Student: A threonine in a strand of the target lies right against the nanobody's CDR3 loop. What are these proteins?

The target sequence is MRKLIQVVFLVFSIISFSQEKEKTVVVNDVQIIDLNSEIIPLTIVEQAPAFPNCKGIAIEKSQECFQTELMNHLKNNFRYPELAMEENIQGRFIAKFIIDENGTVIIQEIVGPNEAEILREEVKRIVLKLPKFEPAKHKGNIVKVKHSLPLTFKLQ

The starting nanobody is EVQLVESGGGLVEAGGSLRLSCVASGLTFSLPIMAWFRQVPGQEREFVSHIWVVDGEPYYADSVKGRFTISRDNAKNAMYLQMNELKPDDTAVYYCAATLTFSMGILEPEDYDFWGQGTQVTVSS

Tutor: The target is a TonB C-terminal domain-containing protein from Flavobacterium, and that threonine is its T152, with numbering sequential along each chain. All structures and binding effects here come from calculation, not experiment.

Student: With the starting nanobody as the reference, what does T101I in CDR3 do?

Tutor: Computed binding goes down. The binder's T101 hydrogen-bonds to the target's backbone at P150, L151 and T152, and to the T152 side chain. Isoleucine only touches T152, and the pose shifts, probably for want of the hydroxyl.

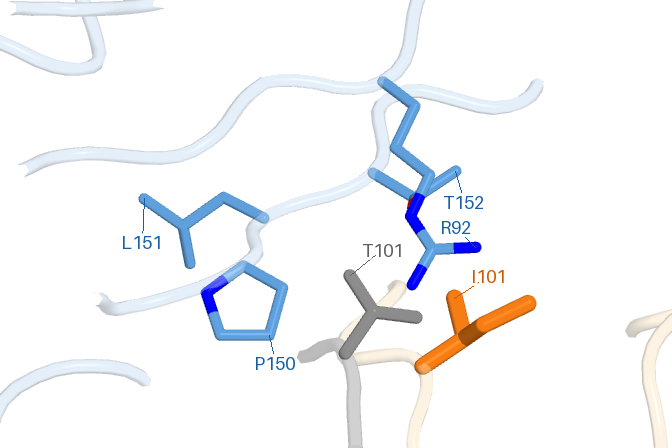
T101I near the target's R92, P150, L151 and T152, with the old side chain gray, the new one orange and target residues blue. Each close-up shows one of several predicted models, with close polar atoms joined by dashes; the discussion ignores those that don't recur across predictions.

Student: And I106K, further along CDR3?

Tutor: That is a large predicted loss. Lysine still meets the target's Q156, but the pose moves and the binder's T101 loses its hydrogen bonds to the target backbone. The local contact alone doesn't explain this.

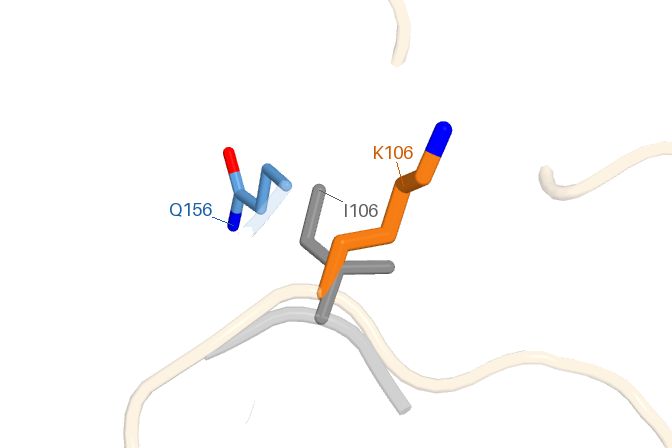
I106K with the target's Q156.

Student: What about P32V in CDR1 with L100Q in CDR3?

Tutor: The pair is expected to enhance affinity, and becomes the reference. Valine keeps proline's contact with the target's helical M71, while glutamine, like leucine, only grazes P150. The binder's F29 gains contact with the target's Q63. No clear cause emerges, and neither replacement can be credited alone.

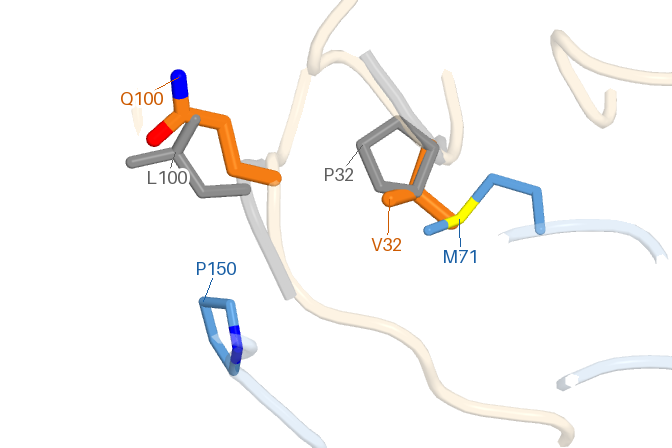
P32V and L100Q with the target's M71 and P150.

Student: How does D111Q in CDR3 compare?

Tutor: Computed binding falls sharply. Aspartate forms salt bridges with the target's R92 and K154, whereas neutral glutamine merely rests against K154. The binder's T101 also loses its hydrogen bonds to T152. Negative charge seems important between these basic residues.

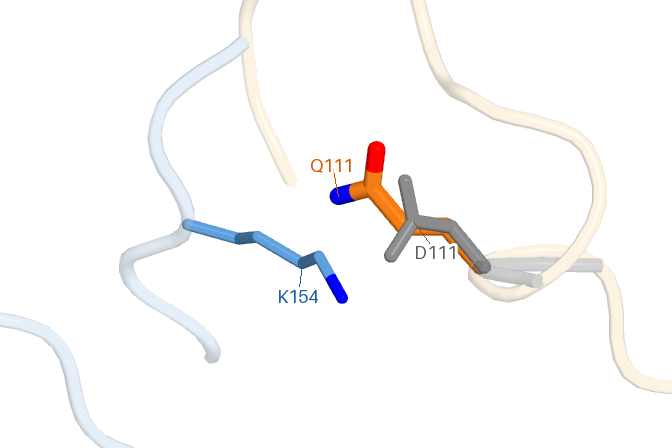
D111Q with the target's K154, the old binder laid onto the new pose.

Student: What happens with S103T in the same loop?

Tutor: It is expected to reduce affinity greatly. Serine hydrogen-bonds to the target's T152 backbone. Threonine keeps a hydroxyl but loses that bond, and the binder's T101 loses its bonds to T152 too. Perhaps the extra methyl crowds the strand.

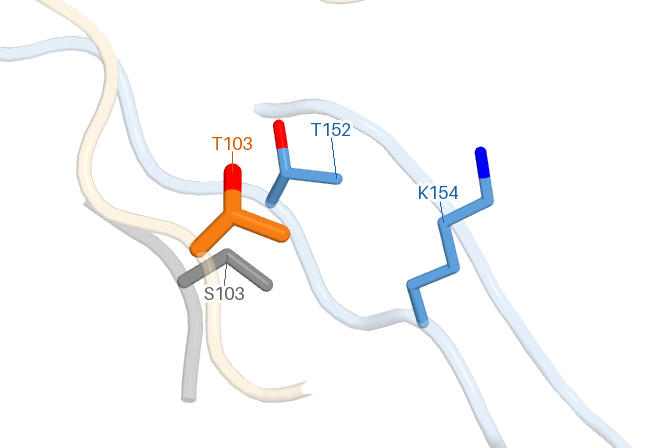
S103T with the target's T152 and K154.

Student: And T101L?

Tutor: A large predicted loss follows. Leucine lies against the target's R92 and P150 without threonine's hydrogen bonds to T152, and the binder's F102 loses its backbone bond to P150. As with isoleucine, nonpolar contact appears a poor substitute.

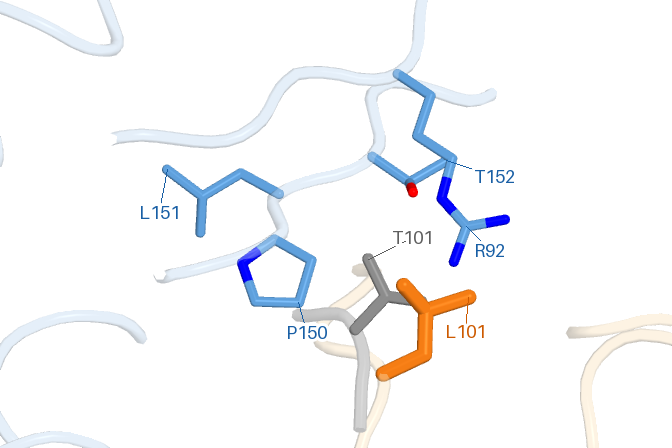
T101L with the target's R92, P150, L151 and T152.

Student: What does D111W do?

Tutor: Computed binding drops steeply, and the nanobody has no reliable placement. Tryptophan removes the charge that pairs with the target's R92 and K154, as glutamine does, and its bulk may add to the problem.

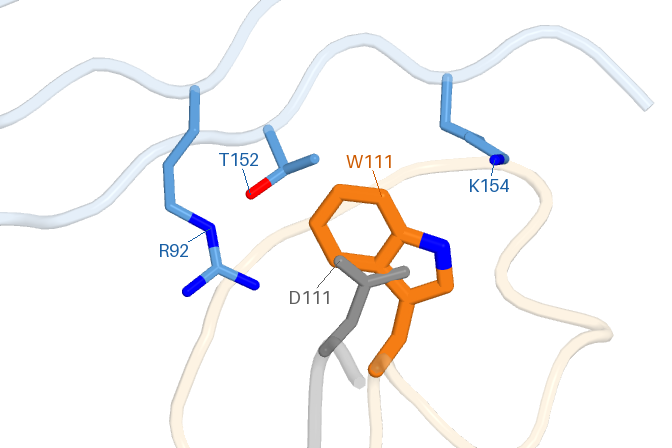
D111W with the target's R92, T152 and K154.

Student: How about F29G in CDR1 with E110D in CDR3?

Tutor: Together they give a large predicted loss. Phenylalanine lies against the target's Q63 and Q67, where glycine makes no lasting contact. Glutamate at 110 brushes R92 and K154, and aspartate brushes only R92. The binder's T101 again loses its bonds to T152. Either replacement could be responsible.

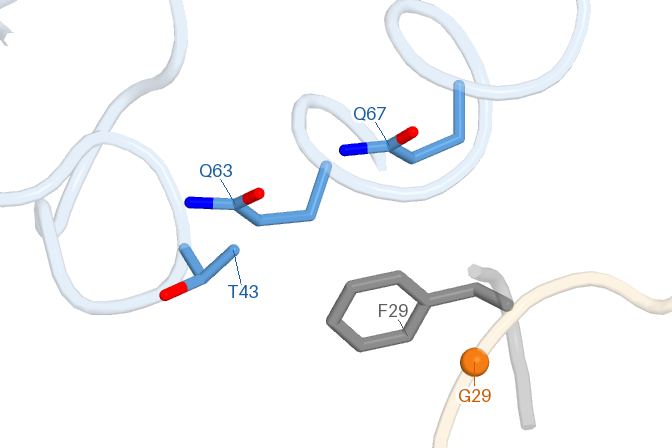
F29G with the target's T43, Q63 and Q67.

Student: And F29Y by itself?

Tutor: Computed binding goes down. Tyrosine keeps the target's Q63 and Q67 and adds E64, but the binder's V54 leaves T68 and T101 loses its bonds to T152. The added contact may come at the cost of the fit elsewhere.

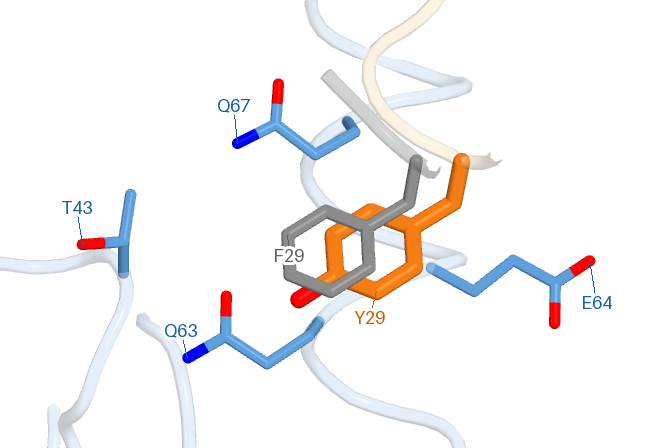
F29Y with the target's T43, Q63, E64 and Q67.

Student: What if T101I is combined with F102Y?

Tutor: The design is expected to reduce affinity severely, and no dependable pose emerges. In the reference, F102 nestles among the target's L74, K75, F78 and L151, pairing its backbone with P150 and T152. A hydroxyl might suit this largely nonpolar pocket poorly, but T101I already lowers computed binding in the starting nanobody, so tyrosine's share is unknown.

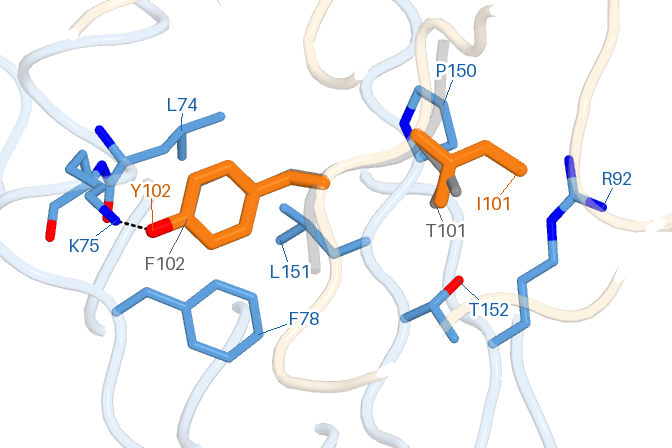
F102Y and T101I with the target's L74, K75, F78, R92, P150, L151 and T152.

Student: What comes of I106P?

Tutor: A large predicted loss. In the reference, isoleucine makes a backbone hydrogen bond to the target's Q156. Proline still touches Q156 without that bond, and the binder's T101 and S103 lose theirs to T152. With lysine also faring poorly, this position may help set the loop's shape.

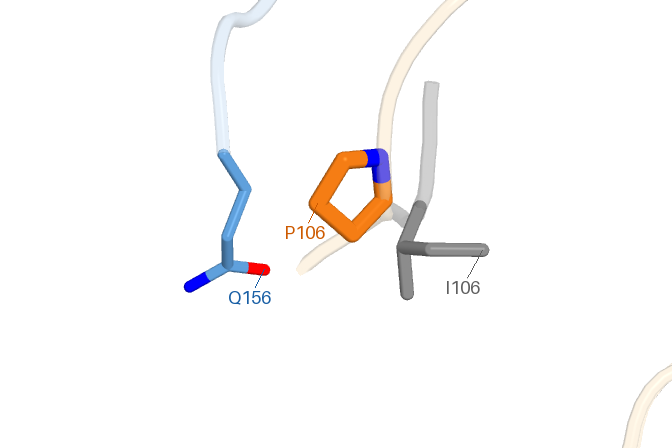
I106P with the target's Q156.

Student: And S103K?

Tutor: Computed binding goes far down, with no trustworthy pose. A long, positive side chain replaces the serine bonded to the target's T152 backbone. Taken with the threonine result, this suggests there is little spare room.

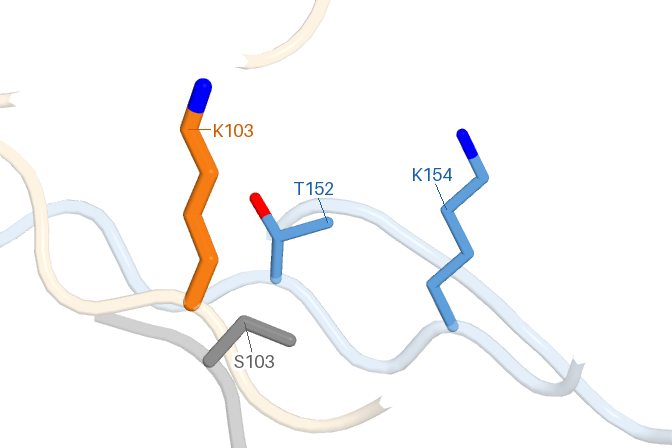
S103K with the target's T152 and K154.

Student: In CDR2, what does D55L do?

Tutor: It brings a predicted gain and becomes the reference. Aspartate's salt bridge with the target's K75 gives way to leucine against M71. The binder's T101 regains a hydrogen bond to the L151 backbone, while F29 moves from Q63 and Q67 to T43, and V32 leaves M71. Covering methionine is plausibly worth more than this salt bridge, since charged groups are costly to strip of water.

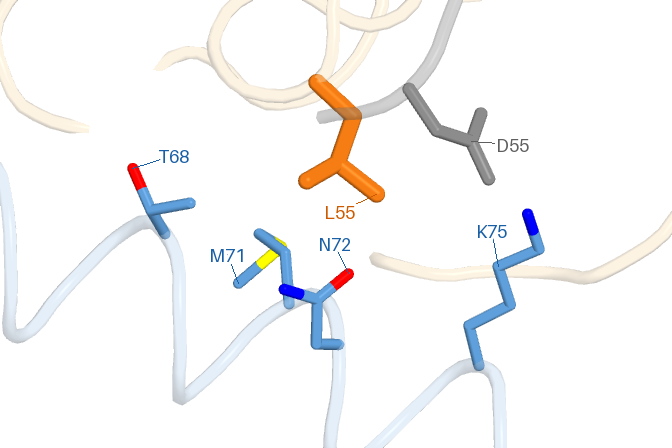
D55L with the target's T68, M71, N72 and K75.

Student: What about reverting with L55D while adding T101D?

Tutor: Computed binding falls a long way. Position 55 trades the target's M71 for the K75 salt bridge again. Aspartate at 101 forms a salt bridge with R92 but loses threonine's hydrogen bonds to L151 and T152. Both replacements probably contribute.

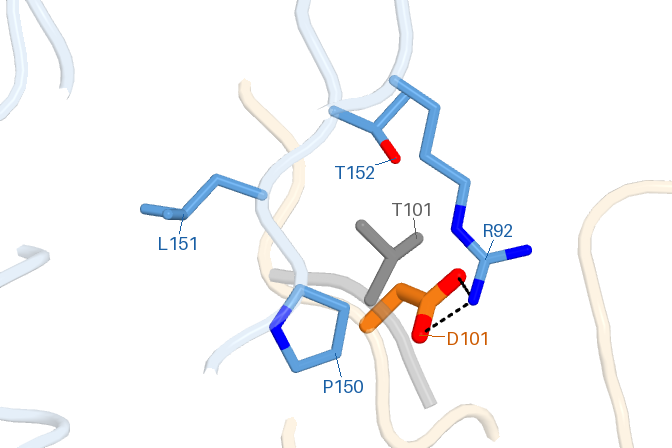
T101D with the target's R92, P150, L151 and T152.

Student: And T101D with E57D in CDR2?

Tutor: This too is a large predicted loss. The shorter acid at 57 keeps its salt bridge with the target's K75. D101 again pairs with R92 instead of bonding to the strand, and the binder's D113 loses its own bridge to R92. Suspicion falls on T101D, though it never appears alone.

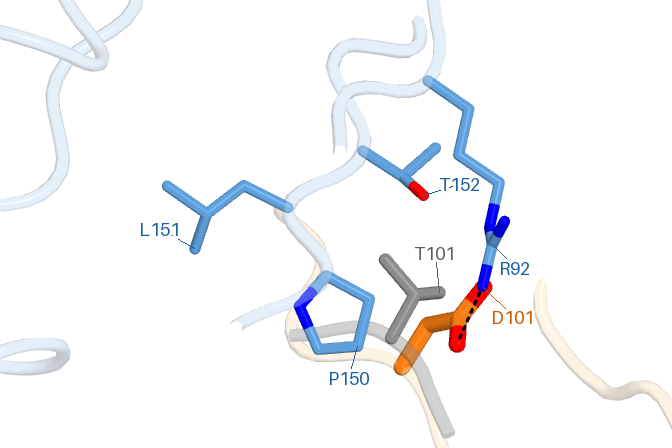
T101D with the target's R92, P150, L151 and T152.

Student: How does S103K fare alongside I106L?

Tutor: The pair is expected to reduce affinity greatly. With no credible pose, the reference's hydrogen bonds to the target's T152 and Q156 cannot be traced. S103K alone has a similar effect, so we learn little about leucine at 106.

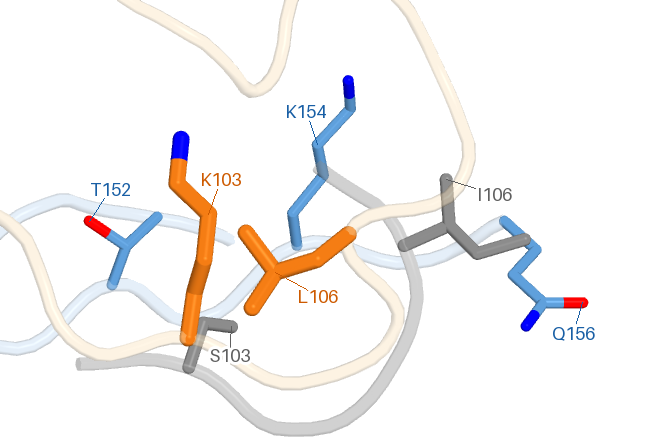
S103K and I106L with the target's T152, K154 and Q156.

Student: What does E57L do?

Tutor: Computed binding goes up, making this the reference. Glutamate's salt bridge with the target's K75 becomes a leucine contact with the same residue, while the binder's M104 loses touch with K75. Lysine has a long hydrocarbon stem, which probably offers leucine a suitable surface.

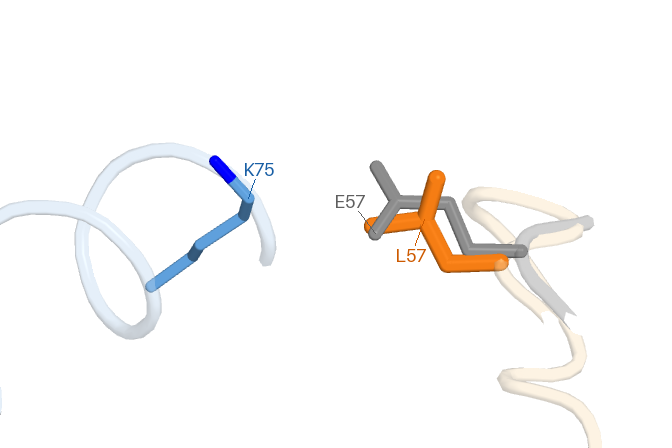
E57L with the target's K75.

Student: Which design is best overall?

Tutor: This one, carrying P32V, D55L, E57L and L100Q. It shows a large predicted gain over the start, with a confidently modelled interface.

Its sequence is EVQLVESGGGLVEAGGSLRLSCVASGLTFSLVIMAWFRQVPGQEREFVSHIWVVLGLPYYADSVKGRFTISRDNAKNAMYLQMNELKPDDTAVYYCAATQTFSMGILEPEDYDFWGQGTQVTVSS

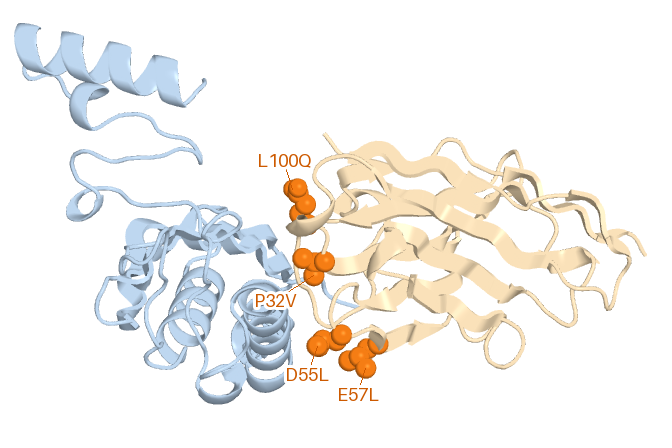
The whole final complex, with the target pale blue, the binder pale orange and side chains that differ from the start as orange spheres.

Student: So what does this target want from a binder?

Tutor: The predictions favor a CDR3 hydrogen-bonded along the target's P150 to T152 strand. That means threonine at binder position 101, a small serine at 103, and F102 pairing its backbone with the strand while its ring sits against L74, F78 and L151. They also favor keeping I106 by the target's Q156, an acidic D111 facing the basic R92 and K154, and F29 over tyrosine.

On the target's helix, they favor leucines at binder positions 55 and 57, against M71 and K75, over the original acids. They point away from losing the hydroxyl at 101, enlarging 103, neutralizing 111, or putting lysine or proline at 106.